Q: The target is a type II toxin-antitoxin system RelE/ParE family toxin from Bacteroidota.

Target sequence: MELKIFWSQLAEDQLIDIFQAGVKIAKKIVTDIVDKTIDIDKNPKIGQTEELLKDRKQEFRYLVSSNYKIIYYINLETQRIVIANVFDTRQNPEKLSETK

Starting binder: SALEEIRRTIAEFRRLRREGDAEGARRVAERLLELAERNASDLDIDTLREIASAILEAADVGYDVKAGLKRLRDIARRAGITDTAAVYRDVPD

A: Every structure and outcome here is predicted, and none is measured.

Q: What does R73K/D90E do to the binder?

A: The modelled interaction is essentially unchanged, so the start remains the running best. In helix 4, K73 keeps arginine's salt bridge to target D13 and trades the one to E12 for a hydrogen bond to Q9 and contact with I16. In the tail, E90 keeps a backbone hydrogen bond to target T31 and adds contact with K27. Both edits preserve charge, which may explain the tolerance.

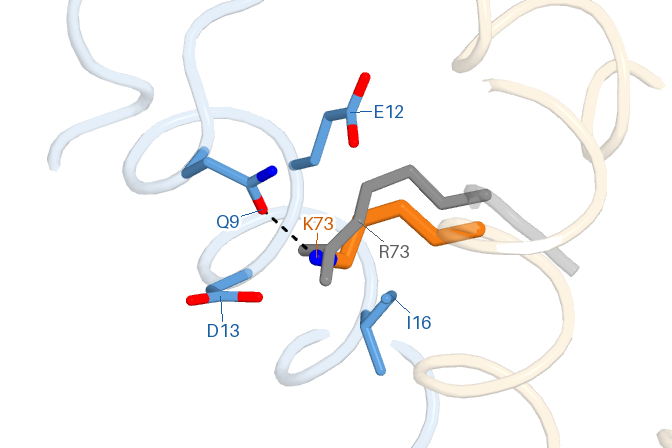
R73K beside target Q9, E12, D13 and I16, with the old side chain gray, the new one orange and target residues blue. Only one of the repeated predictions is pictured each time, with dashes for its possible hydrogen bonds; only those that persist from model to model count as bonds in the text.

Q: And L56V/A85R?

A: This is a poorer predicted binder and is dropped. L56 in helix 3 rested against target F19 and V23, and A85 in helix 5 against target W7. The variant has no reliable placement, but valine may be too short or arginine too bulky.

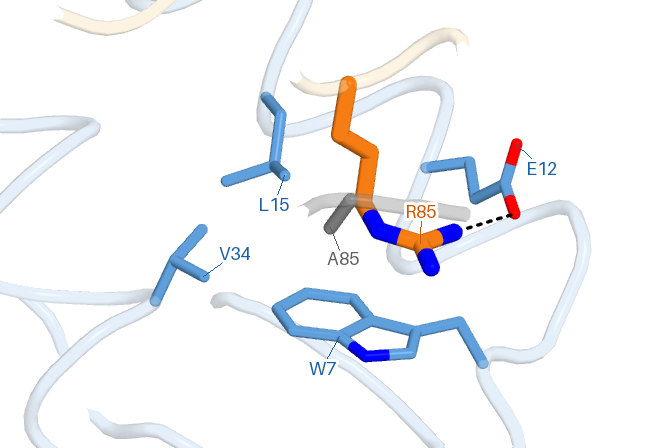
A85R with target W7, E12, L15 and V34.

Q: What about R89K/V91L, both in the tail?

A: The pair is computed to be favorable and becomes the running best. K89 retains the salt bridge to target D35 and the packing against T31 and V34. L91 loses a backbone hydrogen bond to target K27 but still touches it and now reaches F19. That added hydrophobic contact may help, though neither edit is tested alone.

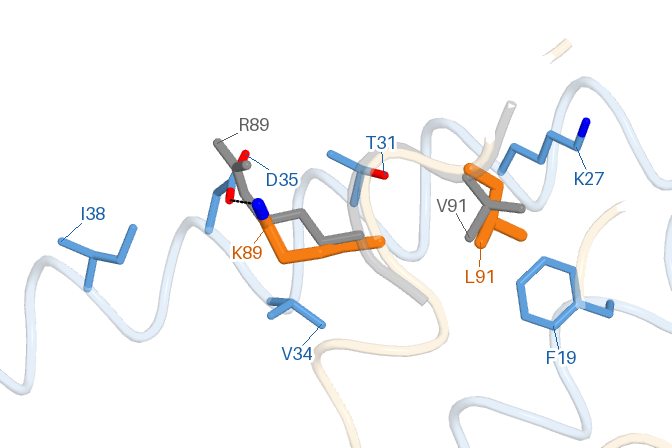
R89K/V91L with target F19, K27, T31, V34, D35 and I38.

Q: How does T84K/K89F/P92D fare?

A: The modelled interface deteriorates sharply, and the variant is discarded. T84 in helix 5 hydrogen-bonded to target E12, K89 paired with target D35, and P92 in the tail made a backbone hydrogen bond to target K27. Phenylalanine cannot form a salt bridge, but with no dependable pose the cause stays open.

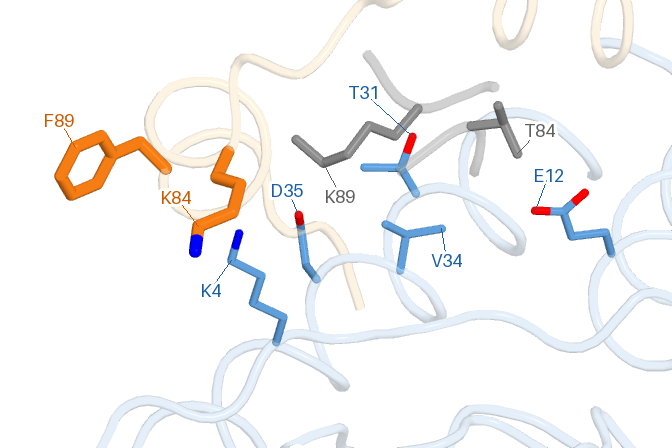
K89F and T84K laid onto the earlier pose, with target K4, E12, T31, V34 and D35.

Q: What comes of D60E/K66R?

A: Predicted binding stays about level, so neither edit is kept. Position 60 in helix 3 has no lasting target contact either way. In helix 4, R66 preserves the salt bridge to target D17 while shifting its packing from I16 to Q20.

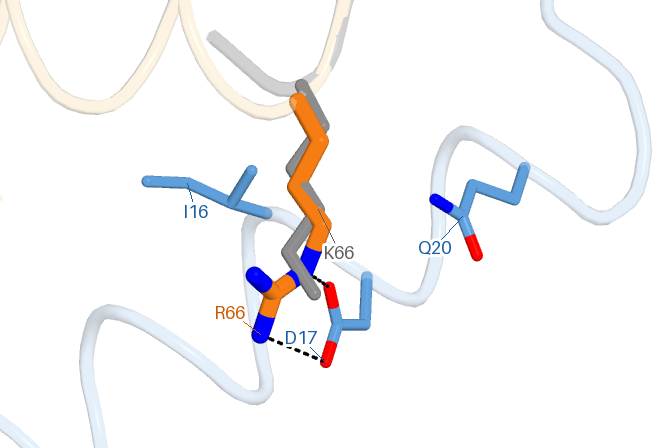
K66R with target I16, D17 and Q20.

Q: And K66Y/K70L/L91W?

A: By the model, it is much less likely to bind, and it is set aside. It removes two positive charges from helix 4, near target D13 and D17, and puts a large ring where L91 met target F19 and K27. Lost attraction or crowding could be responsible, but its placement is too uncertain to tell.

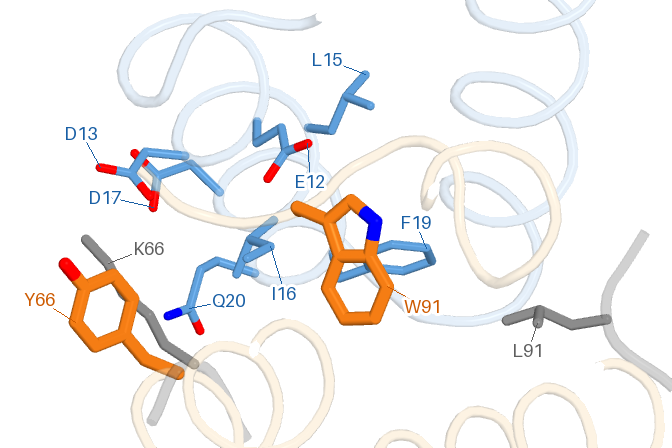
K66Y and L91W laid onto the earlier pose, with target E12, D13, L15, I16, D17, F19 and Q20.

Q: What happens with L56V/Y88F/L91F?

A: The modelled interaction gets far weaker, leaving the running best in place. L56, L91 and helix 5's Y88 all touched target F19, and the variant has no trustworthy pose. The replacements are all hydrophobic, which suggests that shape, or the tyrosine hydroxyl, also matters here.

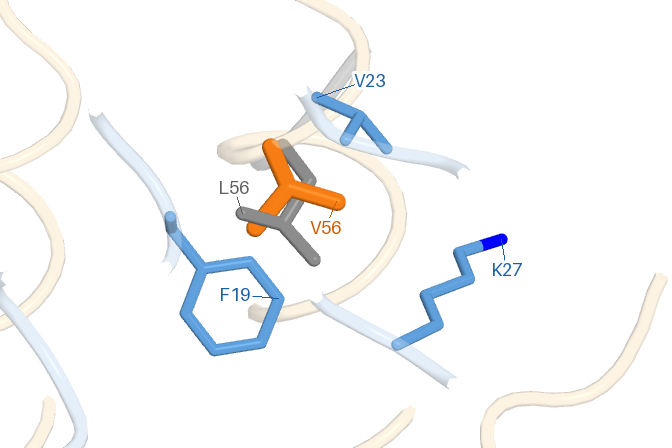
L56V with target F19, V23 and K27.

Q: What about R38E/A54V/K89R?

A: It is a better predicted binder and takes over as the running best. Positions 38 in helix 2 and 54 in helix 3 make no regular target contact, and the restored R89 only grazes target V34, D35 and I38. Elsewhere, binder R77 gains a hydrogen bond to target W7's backbone, and binder K70 and D83 settle against target I16 and I5. Other contacts disappear, including binder R73's salt bridge to target E12, so the gain has no clear explanation.

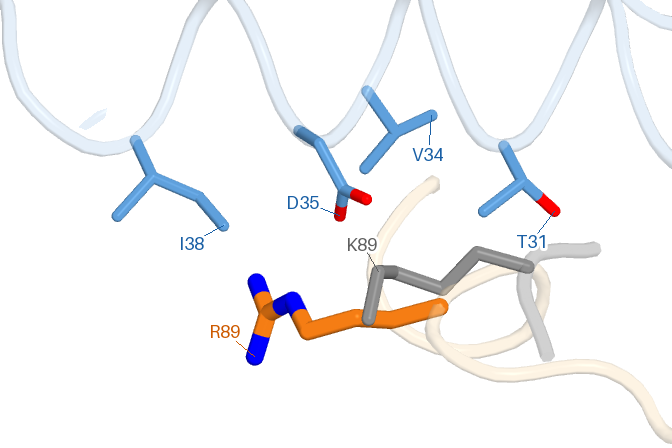
K89R with target T31, V34, D35 and I38.

Q: How does V65M/T82I turn out?

A: It is computed to be strongly unfavorable and is dropped. V65 in helix 4 lay against target V23, and T82, in the loop before helix 5, against target F6. No convincing pose emerges; methionine's length or the loss of threonine's hydroxyl might be the trouble.

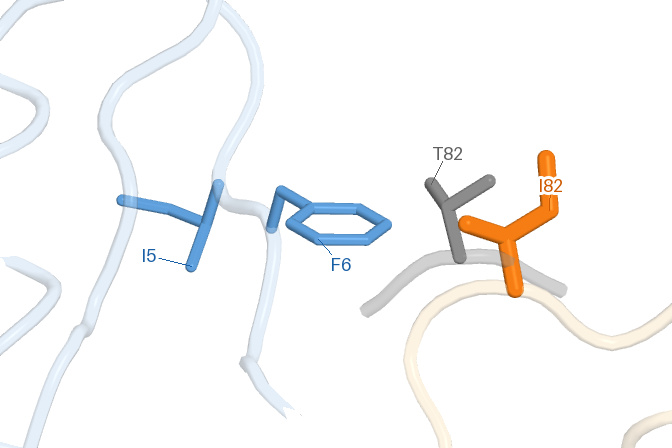
T82I with target I5 and F6.

Q: And D90L/P92W in the tail?

A: The variant is a far poorer predicted binder and is not kept. D90 sat near the like charge of target D35, so removing it might seem helpful. But P92, whose backbone bonded to target K27, becomes bulky and less constrained. Without a credible pose, neither edit can be singled out.

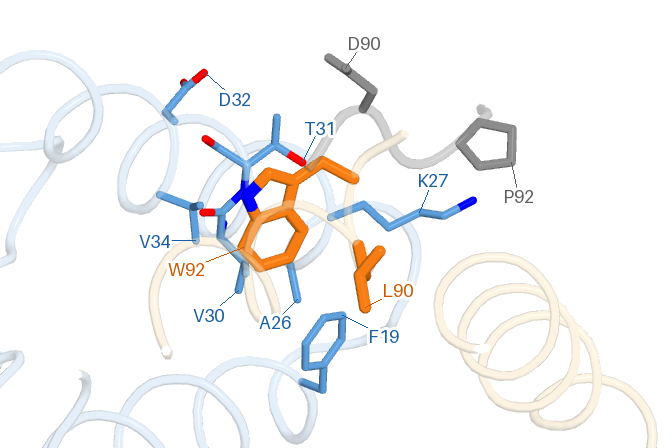
P92W and D90L laid onto the earlier pose, with target F19, A26, K27, V30, T31, D32 and V34.

Q: What does R73I/L91F do?

A: The modelled interface deteriorates greatly, so the running best stands. I73 still touches target E12 but cannot form the salt bridge to D13, while F91 contacts target K27 as leucine did. Binder R89 regains its bridge to target D35, but hydrogen bonds to target W7, T31 and K27 vanish. This acidic patch probably prefers a positive residue at 73.

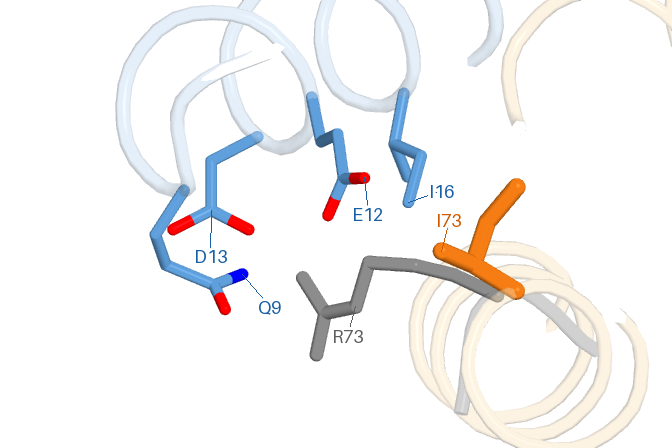
R73I with target Q9, E12, D13 and I16.

Q: What about K66G/A85Q?

A: Binding becomes much less likely, by the model, and the variant is discarded. G66 loses the salt bridge to target D17, although binder K70 takes it up, and glycine may loosen helix 4. Q85 adds a hydrogen bond to target W7, but binder D83 loses its own bond to W7 and its packing against I5. A new hydrogen bond need not mean a net gain.

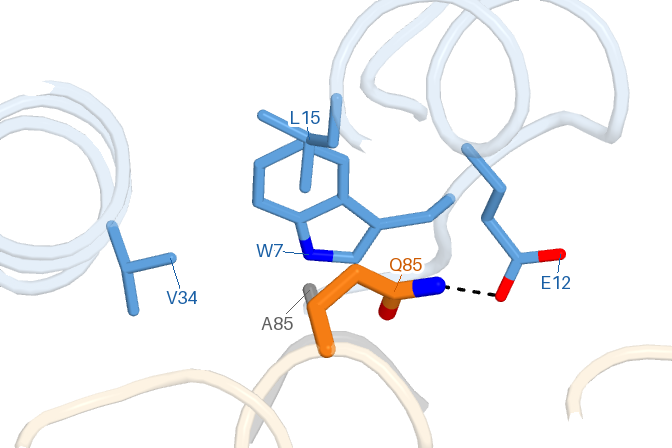
A85Q with target W7, E12, L15 and V34.

Q: And K66A/K70E?

A: The modelled interaction gets weaker, and both lysines stay. A66 touches target Q20 but gives up D17 and I16. E70 still lies against target I16, bringing negative charge near D13 and D17, and binder R77 loses its bond to target W7. Poorer charge matching is a plausible cause.

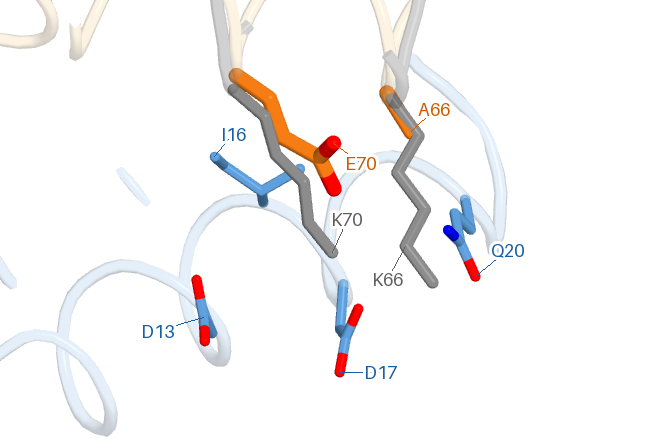
K66A/K70E with target D13, I16, D17 and Q20.

Q: How does D42L/R77H fare?

A: The modelled interface improves, making this the running best. Position 42 in helix 2 stays clear of the target. In helix 4, H77 makes a hydrogen bond to target E12 in place of arginine's salt bridge to E12 and bond to W7's backbone. Binder Y88 also loses its backbone bond to target T31, so the contacts do not account for the improvement.

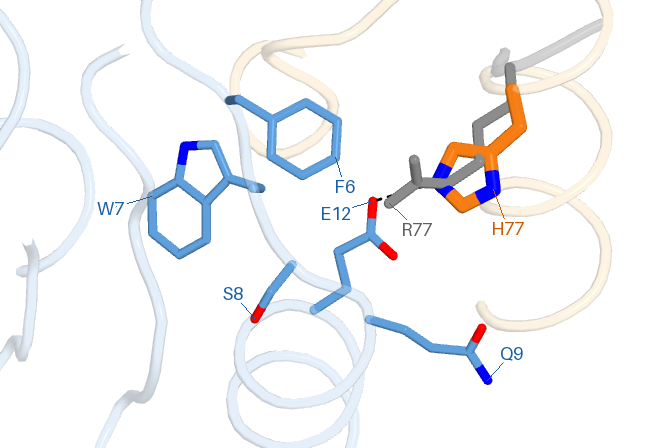
R77H with target F6, W7, S8, Q9 and E12.

Q: What comes of L69V/Y88L?

A: It is computed to be highly unfavorable and is not carried forward. In helix 4, V69 keeps contact with target I16 but no longer reaches F19. Y88 nestled against target L15, F19 and V30, whereas L88 only brushes I16, F19 and V30. The smaller side chains probably leave this hydrophobic surface underfilled.

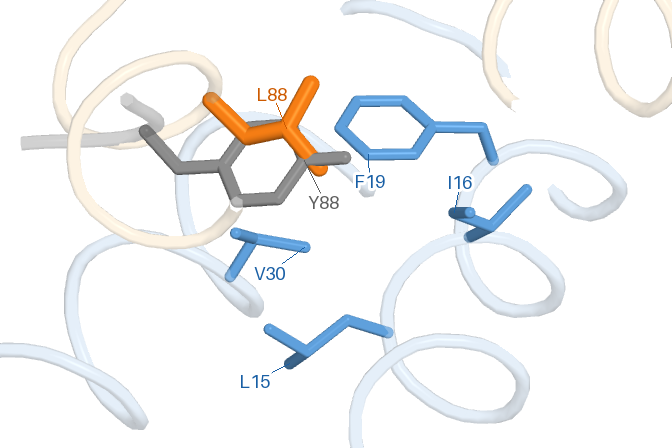
Y88L with target L15, I16, F19 and V30.

Q: And K66R/H77L?

A: This variant is more likely to bind, by the model, and becomes the running best. R66 keeps the salt bridge to target D17, lies against I16 and makes a backbone hydrogen bond with Q20. L77 gives up the bond to target E12 and just skims F6. Binder R73 switches from target D13 to E12 and bonds to W7's backbone, while binder K70 takes over D13. This rearrangement may be the benefit; K66R brought no gain earlier alongside D60E, so it cannot simply take the credit.

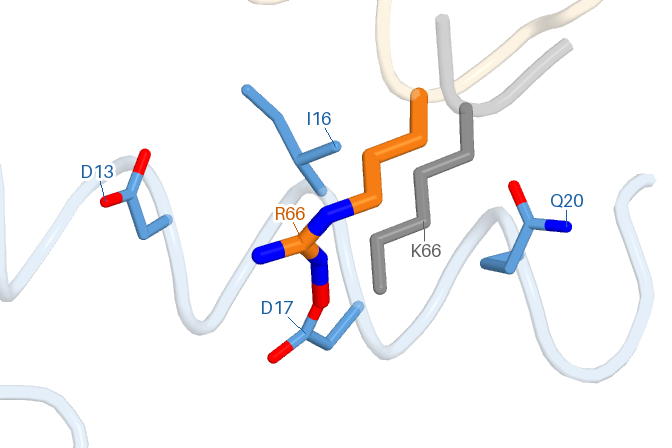
K66R with target D13, I16, D17 and Q20.

Q: What does V65E/P92K do?

A: Predicted binding is much poorer, and the variant is dropped. V65 made only slight contact with target Q20, and P92 held the backbone bond to target K27. The pose is unresolved, but glutamate may be repelled by target D17, or lysine by target K27.

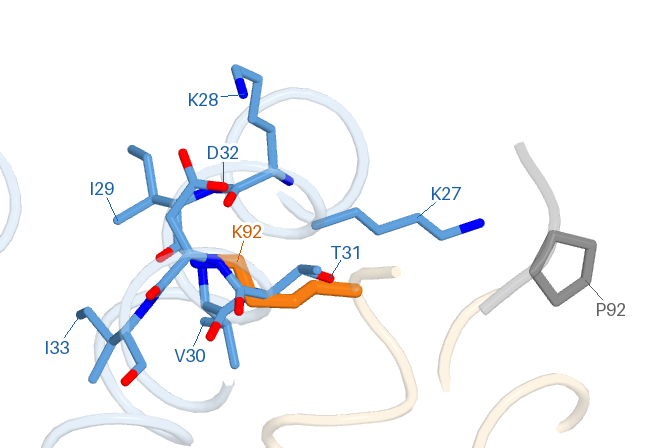
P92K laid onto the earlier pose, with target K27, K28, I29, V30, T31, D32 and I33.

Q: What about L56S/D83V/A85W?

A: The modelled interaction gets much weaker, and the running best holds. Serine removes the hydrophobic side chain that met target F19 and V23. Valine cannot match the side-chain hydrogen bonding of loop residue D83 beside target W7, and tryptophan may crowd that same ring. With no reliable pose, these remain inferences.

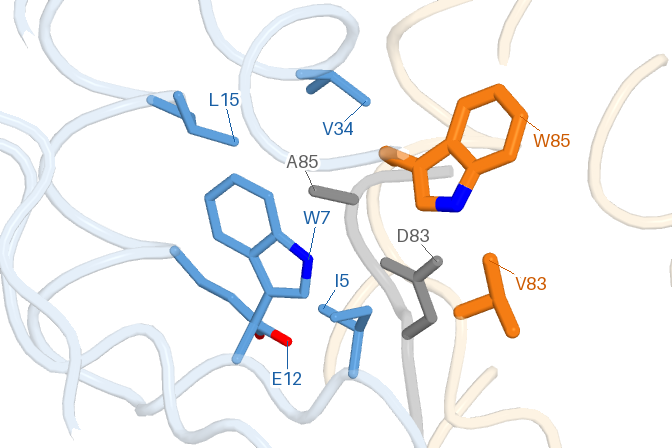
A85W and D83V with target I5, W7, E12, L15 and V34.

Q: Which design is best overall?

A: The one carrying R38E/D42L/A54V/K66R/R77L/V91L. It is a far better predicted binder than the start, with a confidently modelled interface.

Final sequence: SALEEIRRTIAEFRRLRREGDAEGARRVAERLLELAEENASLLDIDTLREIASVILEAADVGYDVRAGLKRLRDIALRAGITDTAAVYRDLPD

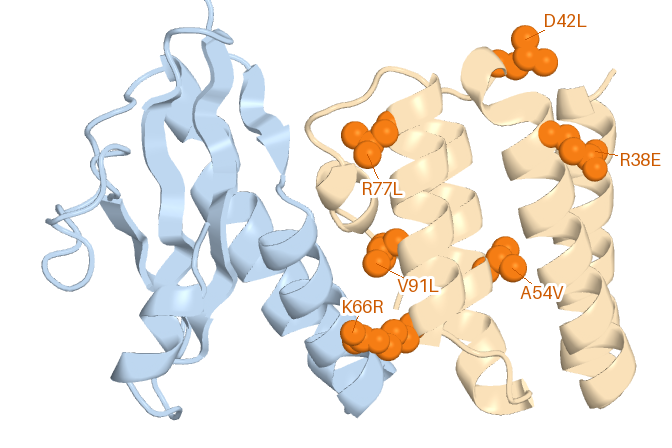
The final complex, with the target pale blue, the binder pale orange and side chains that differ from the start as orange spheres.

Q: What does this target want from a binder?

A: The predictions favor positive side chains along helix 4, with binder R66, K70 and R73 facing target D17, D13 and E12. Position 77 can do without a charge. Arginine or lysine at binder 89 suits target D35.

They also favor full hydrophobic coverage of target F19 and its neighbors by binder L56, L69 and Y88, with leucine at 91. Binder T82 and D83 hydrogen-bond to the target strand at I5 and W7, T84 bonds to target E12, and a small A85 fits against target W7. P92 holds the tail to target K27 through a backbone bond.

Since the edits come in groups, individual effects remain uncertain. Still, the predictions argue against removing the positive charge at binder 66 or 73, shrinking the side chains around target F19, enlarging 85, putting aromatics at 91, or replacing V65, T82, D83 or P92.